# Nanobody side chains at the surface of ribosomal protein uL18

The target is bacterial uL18, a protein of the large ribosomal subunit that associates with 5S rRNA. The site considered here is largely helical, with small nonpolar residues lying among lysines and a glutamate.

Target sequence: MSKSSDKKIRFERRRNRSRRQNRFHAERYRLVISRSLKNISAQIIDDLQGSTLVSASTLDKNLQNKLKKAASKINQSKLVGEALAAKAKVKDIEKVVFDRNGLPYHGRVKALADGARAGGLVF

Starting nanobody (VHH): EVQLVESGGGLVQAGGSLRLSCAASGSTSNIFHIGWYRQAPGKQRVVVASILFETIILYSNSVKGRFTISRDNAKNTVYLQMNSLKPEDTAVYYCWLRDYNYRDYWGQGTQVTVSS

Folding the sequences together gives this model.
């Protein structure tokens, strides 16, 4: 087995532990972040029903005019967080459990979290 | 560049009401989040109420049901109606705007003092 395969297995174990620790919270839905090279997204998930309640992404057509006004990927990530929080407010969702999905808490991941808090989500 | 002028602060007895106003001048087309912060003596400046993306209204738990944020787009003015005031509402109140480049614009602040 290659070093690349071992690293992949260890990373996947970290992601699975994060999911186990954050799933099925007694009182809160779960905010999950996904990041690729070019894009970042987040969802608020009801783990009991297995459904996504709200989502926001740098790929959202409805956000493109707002995203164009932001100068950086960090600021775009903050705006995605604020948009997620706005959608959550419409559904009366305020408190969530933040799931980093195995990603480090800095850069675009931290920026999305900061924007979500600025938009009124508590975690 | 945006300039903010606050008014409406003062001294009021507990249970009373005040209405704060914040007139914005300059270009506001790049603003997505507007609101009011307050800073009590010896405390950090904290959000009181805000309007996000023109339609989503947010309140801190300490003011829900007592304070109402609103705006008049024709006058480029943001309001904070403060009812049922309590001594713990005593603070300097700041008008605040944030643009899409995450630059913050602050007013000079207006003192609100609530006596028992």
């Amino acid at each position: 087995m290659s070093k690349s395969s071992d690293k992949k297995i260890r990373f996947e174990r970290r992601r699975n532990r994060s999911r186990r620790q954050n799933r099925f919270h007694a009182e809160r839905y779960r905010l999950v972040i996904s990041r690729s090279l070019k894009n970042i997204s987040a969802q608020i998930i009801d783990d009991l029903q297995g459904s996504t309640l709200v989502s926001a992404s740098t790929l959202d057509k409805n956000l493109q005019n707002k995203l164009k006004k932001a100068a950086s990927k960090i600021n775009q990530s903050k705006l995605v967080g604020e948009a997620l929080a706005a959608k959550a407010k419409v559904k009366d969702i305020e408190k969530v459990v933040f799931d980093r999905n195995g990603l480090p808490y800095h850069g675009r991941v931290k920026a999305l979290a900061d924007g979500a808090r600025a938009g009124g989500l508590v975690f | 560049e945006v300039q903010l002028v606050e008014s409406g602060g003062g001294l009021v007895q507990a249970g009373g009401s005040l209405r704060l106003s914040c007139a914005a001048s300059g270009s506001t087309s790049n603003i997505f989040h507007i609101g009011w912060y307050r800073q009590a003596p010896g405390k950090q400046r904290v959000v009181v109420a805000s309007i996000l993306f023109e339609t989503i209204i947010l309140y801190s738990n300490s003011v829900k049901g007592r304070f109402t944020i609103s705006r008049d787009n024709a006058k480029n003015t943001v309001y904070l109606q403060m009812n049922s005031l309590k001594p713990e509402d005593t603070a300097v109140y700041y008008c605040w705007l944030r643009d899409y480049n995450y630059r913050d614009y602050w007013g000079q602040g207006t003192q609100v003092t609530v006596s028992s």

Residues are numbered sequentially along each chain, without an antibody numbering scheme. All structures and changes in binding described here come from computation, and none has been measured. Each candidate is compared with the parent sequence, the best design up to that point.

Initially, binder F32 in CDR1 rests on target L79 and E82. In CDR2, L52, F53, I56 and L58 cover a stretch that includes target E82, A83, A86 and K89. In CDR3, Y100 and Y102 flank target L79, while N101 hydrogen-bonds to the backbone of target A71.

## CDR2 and position 102 of CDR3

The first candidate combines F53S with Y102E and ranks far lower. Binder F53 had covered target K66, E82 and A83, while Y102 lay against N75, K78 and L79 and hydrogen-bonded to E82. The variant cannot be placed reliably. Losing two rings and bringing a negative charge near target E82 could each contribute.

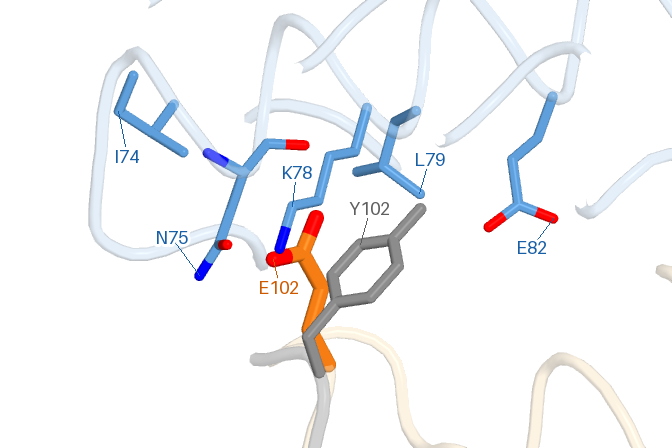
Y102E overlaid on the parent pose near target N75, K78, L79 and E82, with the old side chain gray, the new one orange and target residues blue. Each close-up shows one of several predicted models, with close polar atoms joined by dashes; some don't hold up in repeat predictions, and the text doesn't count them.

F53W with L58F leaves predicted affinity essentially unchanged. The larger ring at 53 reaches target L63 and L79 but leaves E82, and F58 keeps K89 but not G119. Binder H33 gains a hydrogen bond to target E82, while N101 loses its bond to A71 and I56 leaves K89. These exchanges may cancel, and neither substitution is kept.

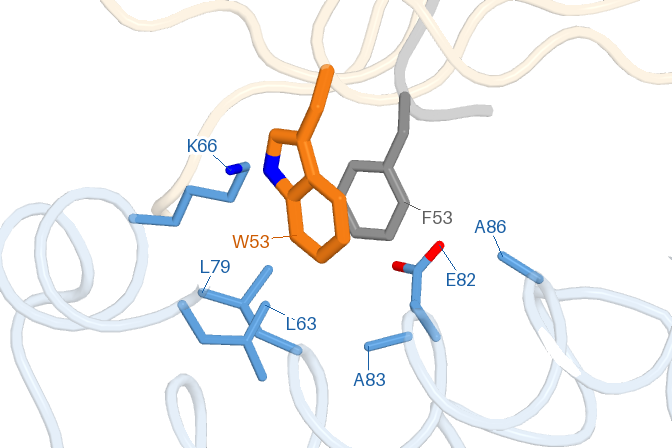
F53W among target L63, K66, L79, E82, A83 and A86.

L58I with Y59K ranks higher and becomes the parent sequence. The branched isoleucine retains target G119 and gives up K89, whereas binder position 59 has no stable contact as either tyrosine or lysine. The contacts do not account for the gain.

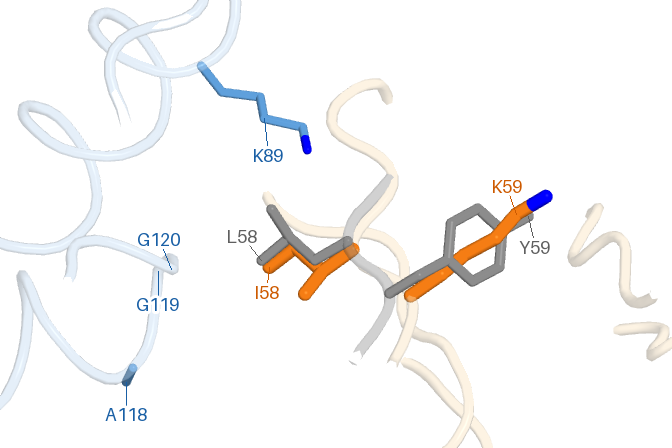
L58I and Y59K near target K89, A118 and G119.

With I58W, predicted affinity decreases, so isoleucine stays. The tryptophan lies on target K89 instead of G119. Binder H33 and R98 gain polar links to target E82, but F53 trades E82 for L63 and I56 loses K89. The bulky ring may unsettle the packing of its CDR2 neighbors.

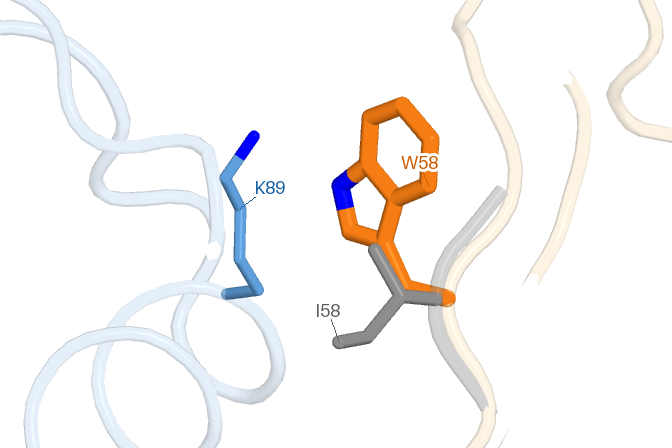
I58W beside target K89, with the old binder overlaid on the new pose.

L52Y has a positive predicted effect and is carried forward. Leucine touched target E82, whereas tyrosine settles on A86, whose small side chain plausibly leaves room for a ring. The loop adjusts around it: binder F53 gains target L63 and exchanges packing on K66 for a backbone hydrogen bond, I56 moves from K89 to K87, and I58 leaves G119.

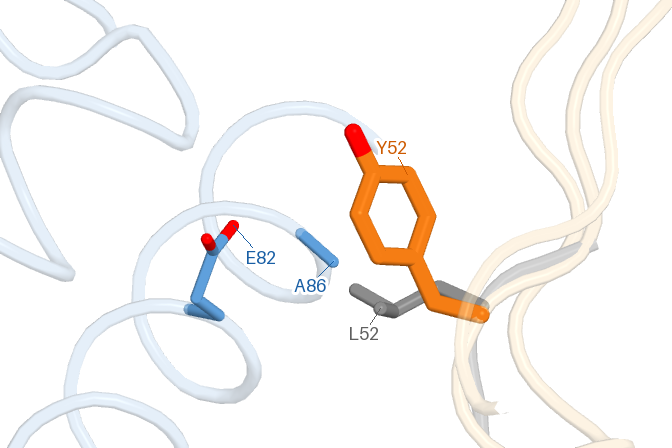
L52Y near target E82 and A86, with the old binder overlaid on the new pose.

I58W together with Y102F increases predicted affinity, and both enter the parent sequence. Binder position 58, which by now touched target A86 and K89, keeps only K89. F102 preserves the tyrosine's packing on K78, L79 and E82, without the hydroxyl that bonded to E82. Binder H33 now bonds to that glutamate, and Y52 reaches target G119 and hydrogen-bonds to its backbone, although the recently gained contacts of F53 and I56 disappear. Since I58W alone ranked lower beside L52, its value may depend on Y52, or Y102F may supply the gain.

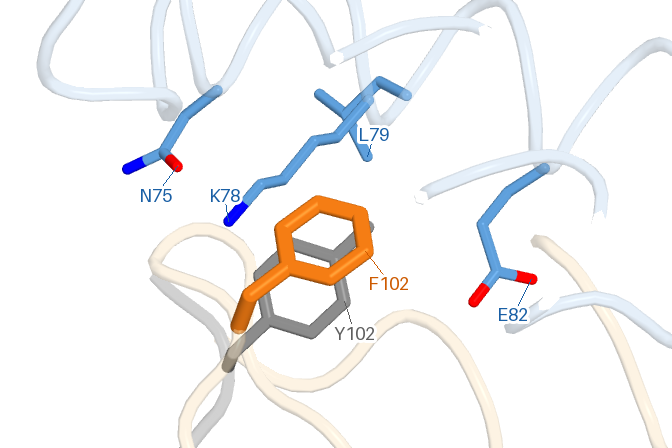
Y102F against target N75, K78, L79 and E82.

## The rings around target L79 and A86

N30L with F32P ranks far lower and yields no dependable pose. Binder N30 only grazed target K69, but F32 covered L79 and E82. Proline removes that ring and constrains the backbone, making it the likelier cause, though the two are not separated.

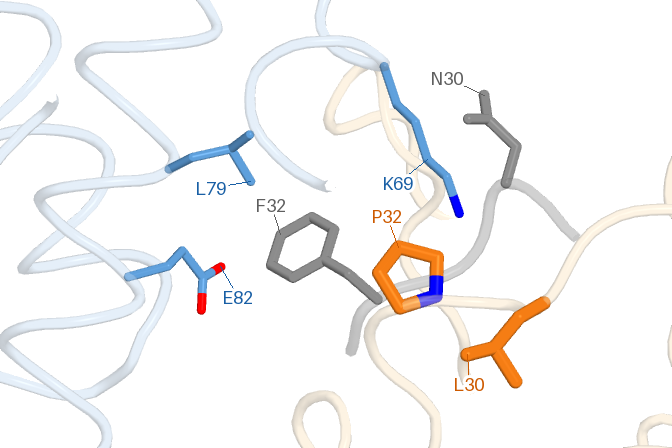
F32P and N30L overlaid on the parent pose near target K69, L79 and E82.

For F102L alone, the predicted effect is strongly negative. The phenylalanine spanned target K78, L79 and E82, and with leucine the binding arrangement becomes uncertain. Both residues are hydrophobic, so this patch appears to need the breadth and flatness of a ring.

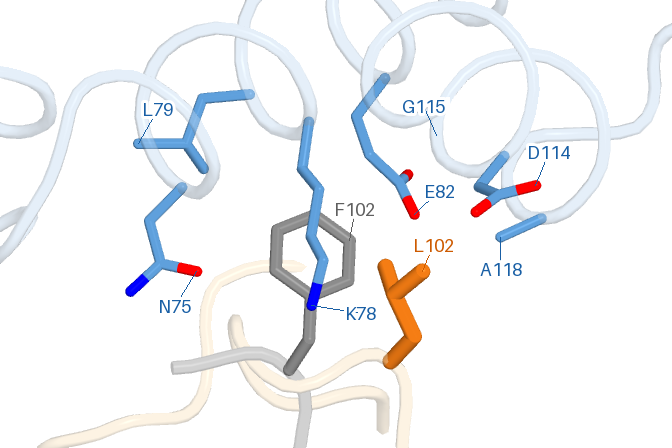
F102L with target N75, K78, L79 and E82 among the surrounding residues.

Y52E with Y100K sharply decreases predicted affinity. Binder Y52 had covered target A86 and G119, and Y100 had lain against K66, K69 and L79. No reliable complex emerges. A carboxylate probably suits the small nonpolar residues poorly, and a lysine at 100 would face two like charges.

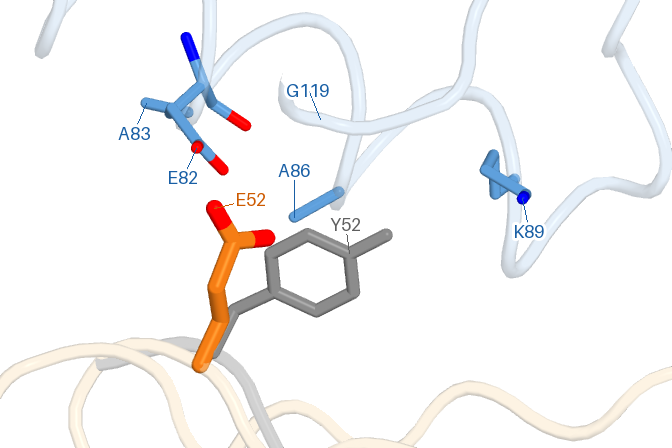
Y52E overlaid on the parent pose near target E82, A86 and G119.

The candidate carrying F32L and F102Y also ranks much lower, with its position on the target unresolved. Both original rings touched target L79 and E82. Tyrosine at 102 was compatible with a defined pose in earlier designs, so suspicion falls more on the smaller side chain at 32.

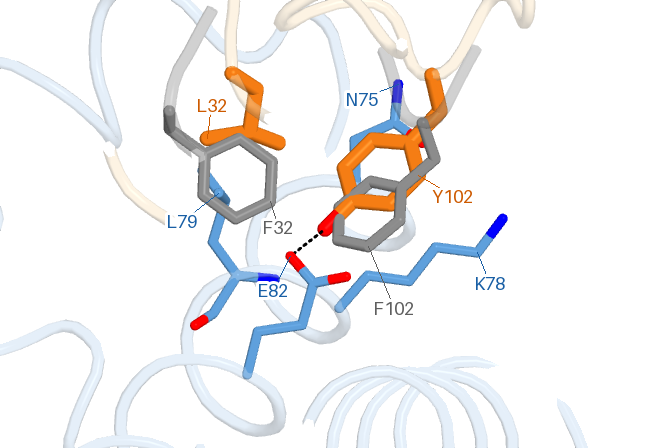
F102Y and F32L near target N75, K78, L79 and E82.

Pairing F32V with Y52K has a large negative predicted effect, and the model finds no trustworthy placement. Valine may be too short to replace the ring on target L79, while lysine brings a flexible, charged chain to the surface of A86 and G119.

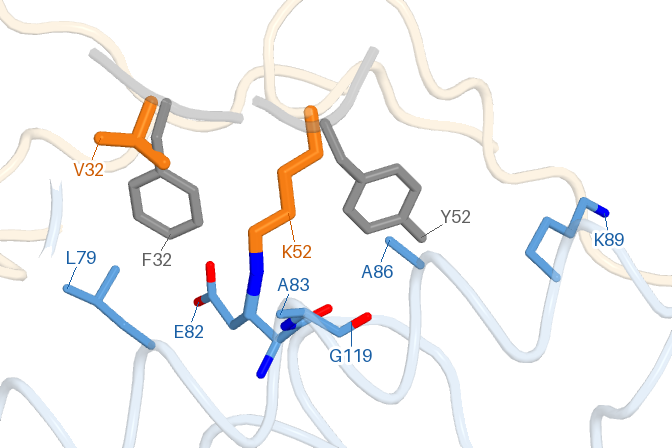
Y52K and F32V near target L79, E82, A86 and G119.

## Contacts with target K69, E82 and G119

Y52V with Y100H ranks far lower. Valine still touches target A86 but loses both the packing and the hydrogen bond at G119. Histidine keeps L79 but no longer reaches K66 or K69. Binder E54 gains a salt bridge to target K66, while framework K64 loses one to D92 and F53 shifts from E82 to L63. The smaller side chains seem to keep the nearest contacts and forfeit the outer ones.

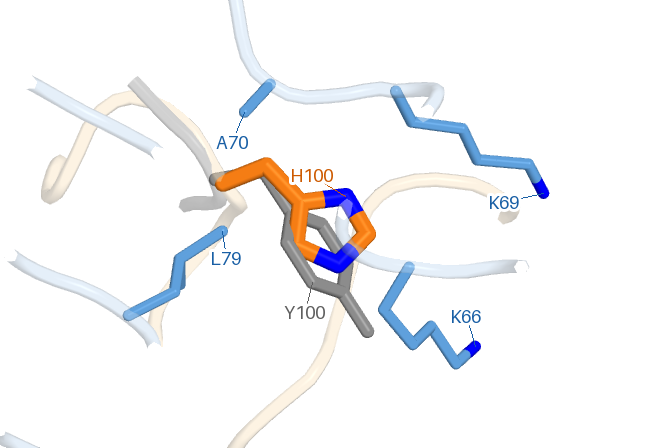
Y100H near target K66, K69, A70 and L79.

S29Q makes no appreciable difference to the ranking and is not adopted. Binder S29 formed a backbone hydrogen bond with target K69, which the glutamine variant only brushes. That peripheral bond therefore seems to contribute little.

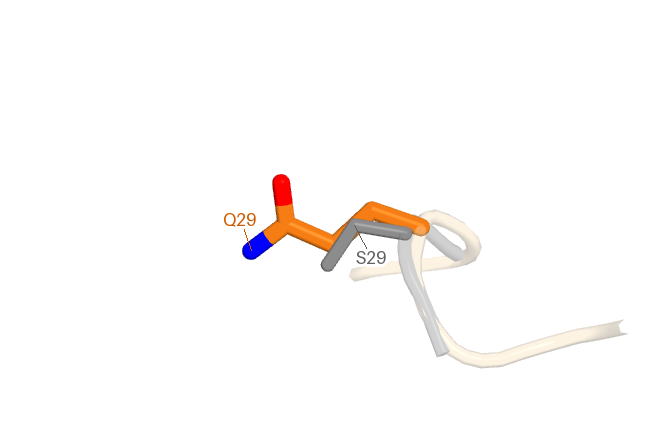
S29Q, with no target residue near enough to be drawn.

Predicted affinity decreases steeply for H33M with F102Y. Methionine cannot replace the histidine's hydrogen bond and makes only slight contact with target E82. Y102 keeps the ring's packing and bonds to E82 itself, yet binder R98 loses its salt bridge there and Y52 withdraws from G119. New packing by binder F53, E54 and I56 does not compensate. The polar arrangement around the glutamate probably matters, although either substitution could disturb it.

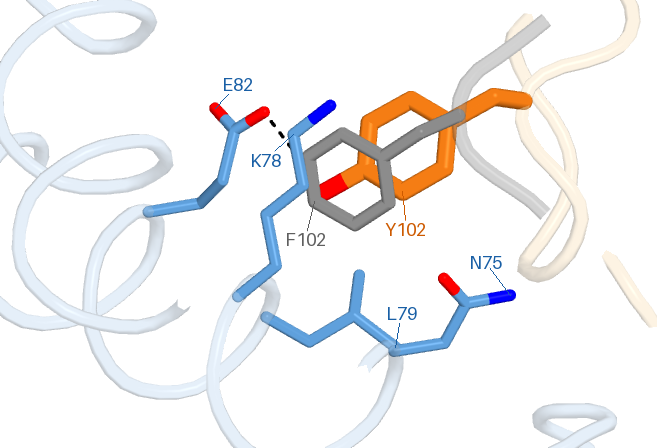
F102Y against target N75, K78, L79 and E82.

The predicted effect of N30D with Y52L is markedly negative. Aspartate loses the faint contact with target K69, despite their opposite charges. Leucine retains A86 but not G119, while binder R98 loses its hydrogen bond to the backbone of target A118 and F53 moves from E82 to L63. This agrees with the earlier advantage of tyrosine over leucine at 52.

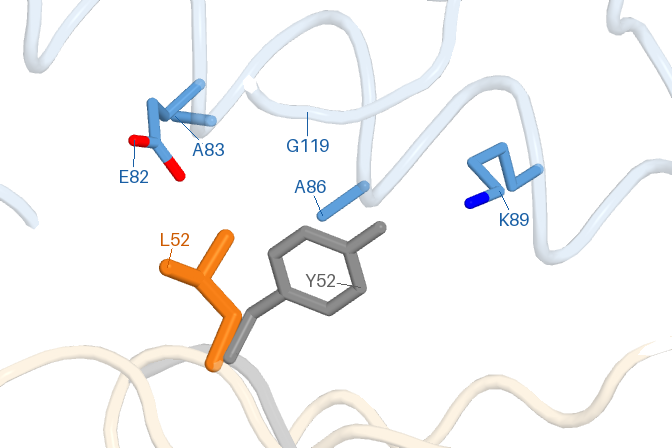
Y52L near target E82, A86, K89 and G119.

W58D with Y100Q ranks far below the parent sequence and has no well-defined pose. Binder W58 had lain along target K89, and Y100 against K66, K69 and L79. Rings can pack on the hydrocarbon part of a lysine, and these smaller polar residues may be poor replacements even when the charge is complementary.

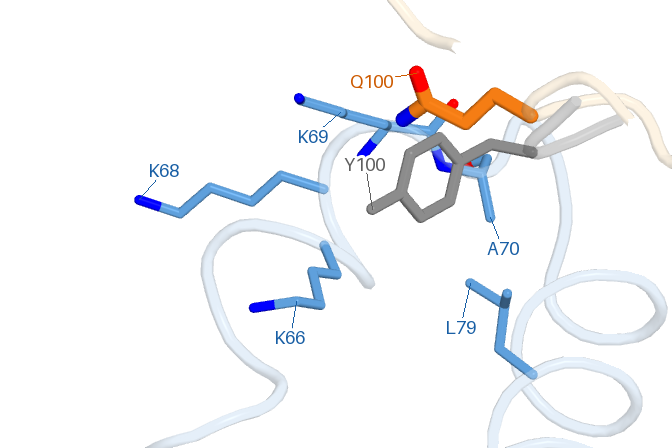
Y100Q overlaid on the parent pose near target K66, K69 and L79.

S29A with F102L greatly decreases predicted affinity, leaving the nanobody's placement in doubt. The substitutions affect the backbone contact with target K69 and the ring on K78, L79 and E82. F102L was similarly damaging alone, so it suffices to explain the result.

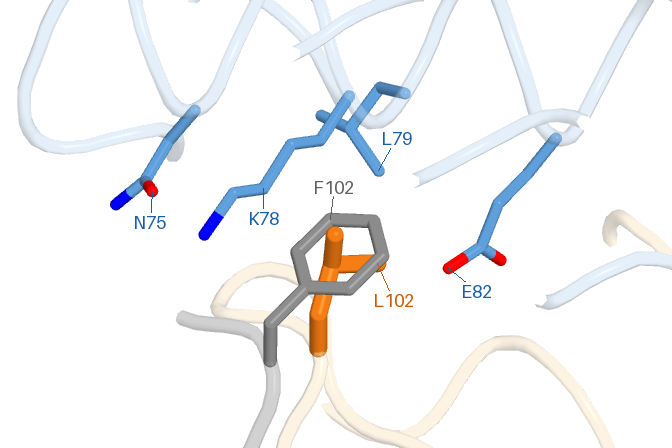
F102L near target N75, K78, L79 and E82.

## The whole interface

The best design carries L52Y, L58W, Y59K and Y102F. It ranks far higher than the starting nanobody, and its interface is predicted with confidence.

Final sequence: EVQLVESGGGLVQAGGSLRLSCAASGSTSNIFHIGWYRQAPGKQRVVVASIYFETIIWKSNSVKGRFTISRDNAKNTVYLQMNSLKPEDTAVYYCWLRDYNFRDYWGQGTQVTVSS

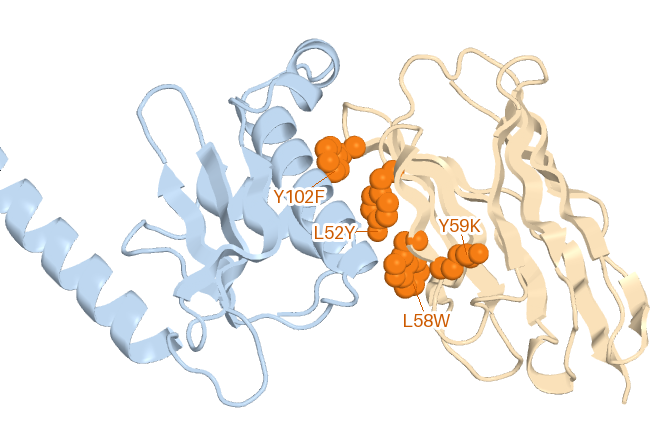
The final complex, with the target pale blue, the binder pale orange and side chains that differ from the start shown as orange spheres.

The predictions favor aromatic cover around target L79, supplied by binder F32, F53, Y100 and F102, which also lie against the neighboring lysines and glutamate. The evidence for a ring is most direct at 102, since the other three were only changed in pairs. At binder 52 they favor tyrosine, which covers target A86 and can bond to the G119 backbone. Tryptophan at 58 fits along target K89, but its merit appears to depend on context.

Within this packing, the favored design gives target E82 polar partners in binder H33 and R98, with further links from binder N101 to target A71 and N75 and from framework K64 to target D92. Binder 29 tolerates glutamine. What the predictions discourage is replacing the central rings with smaller or charged side chains, or combining changes that strip E82 of its histidine and arginine partners.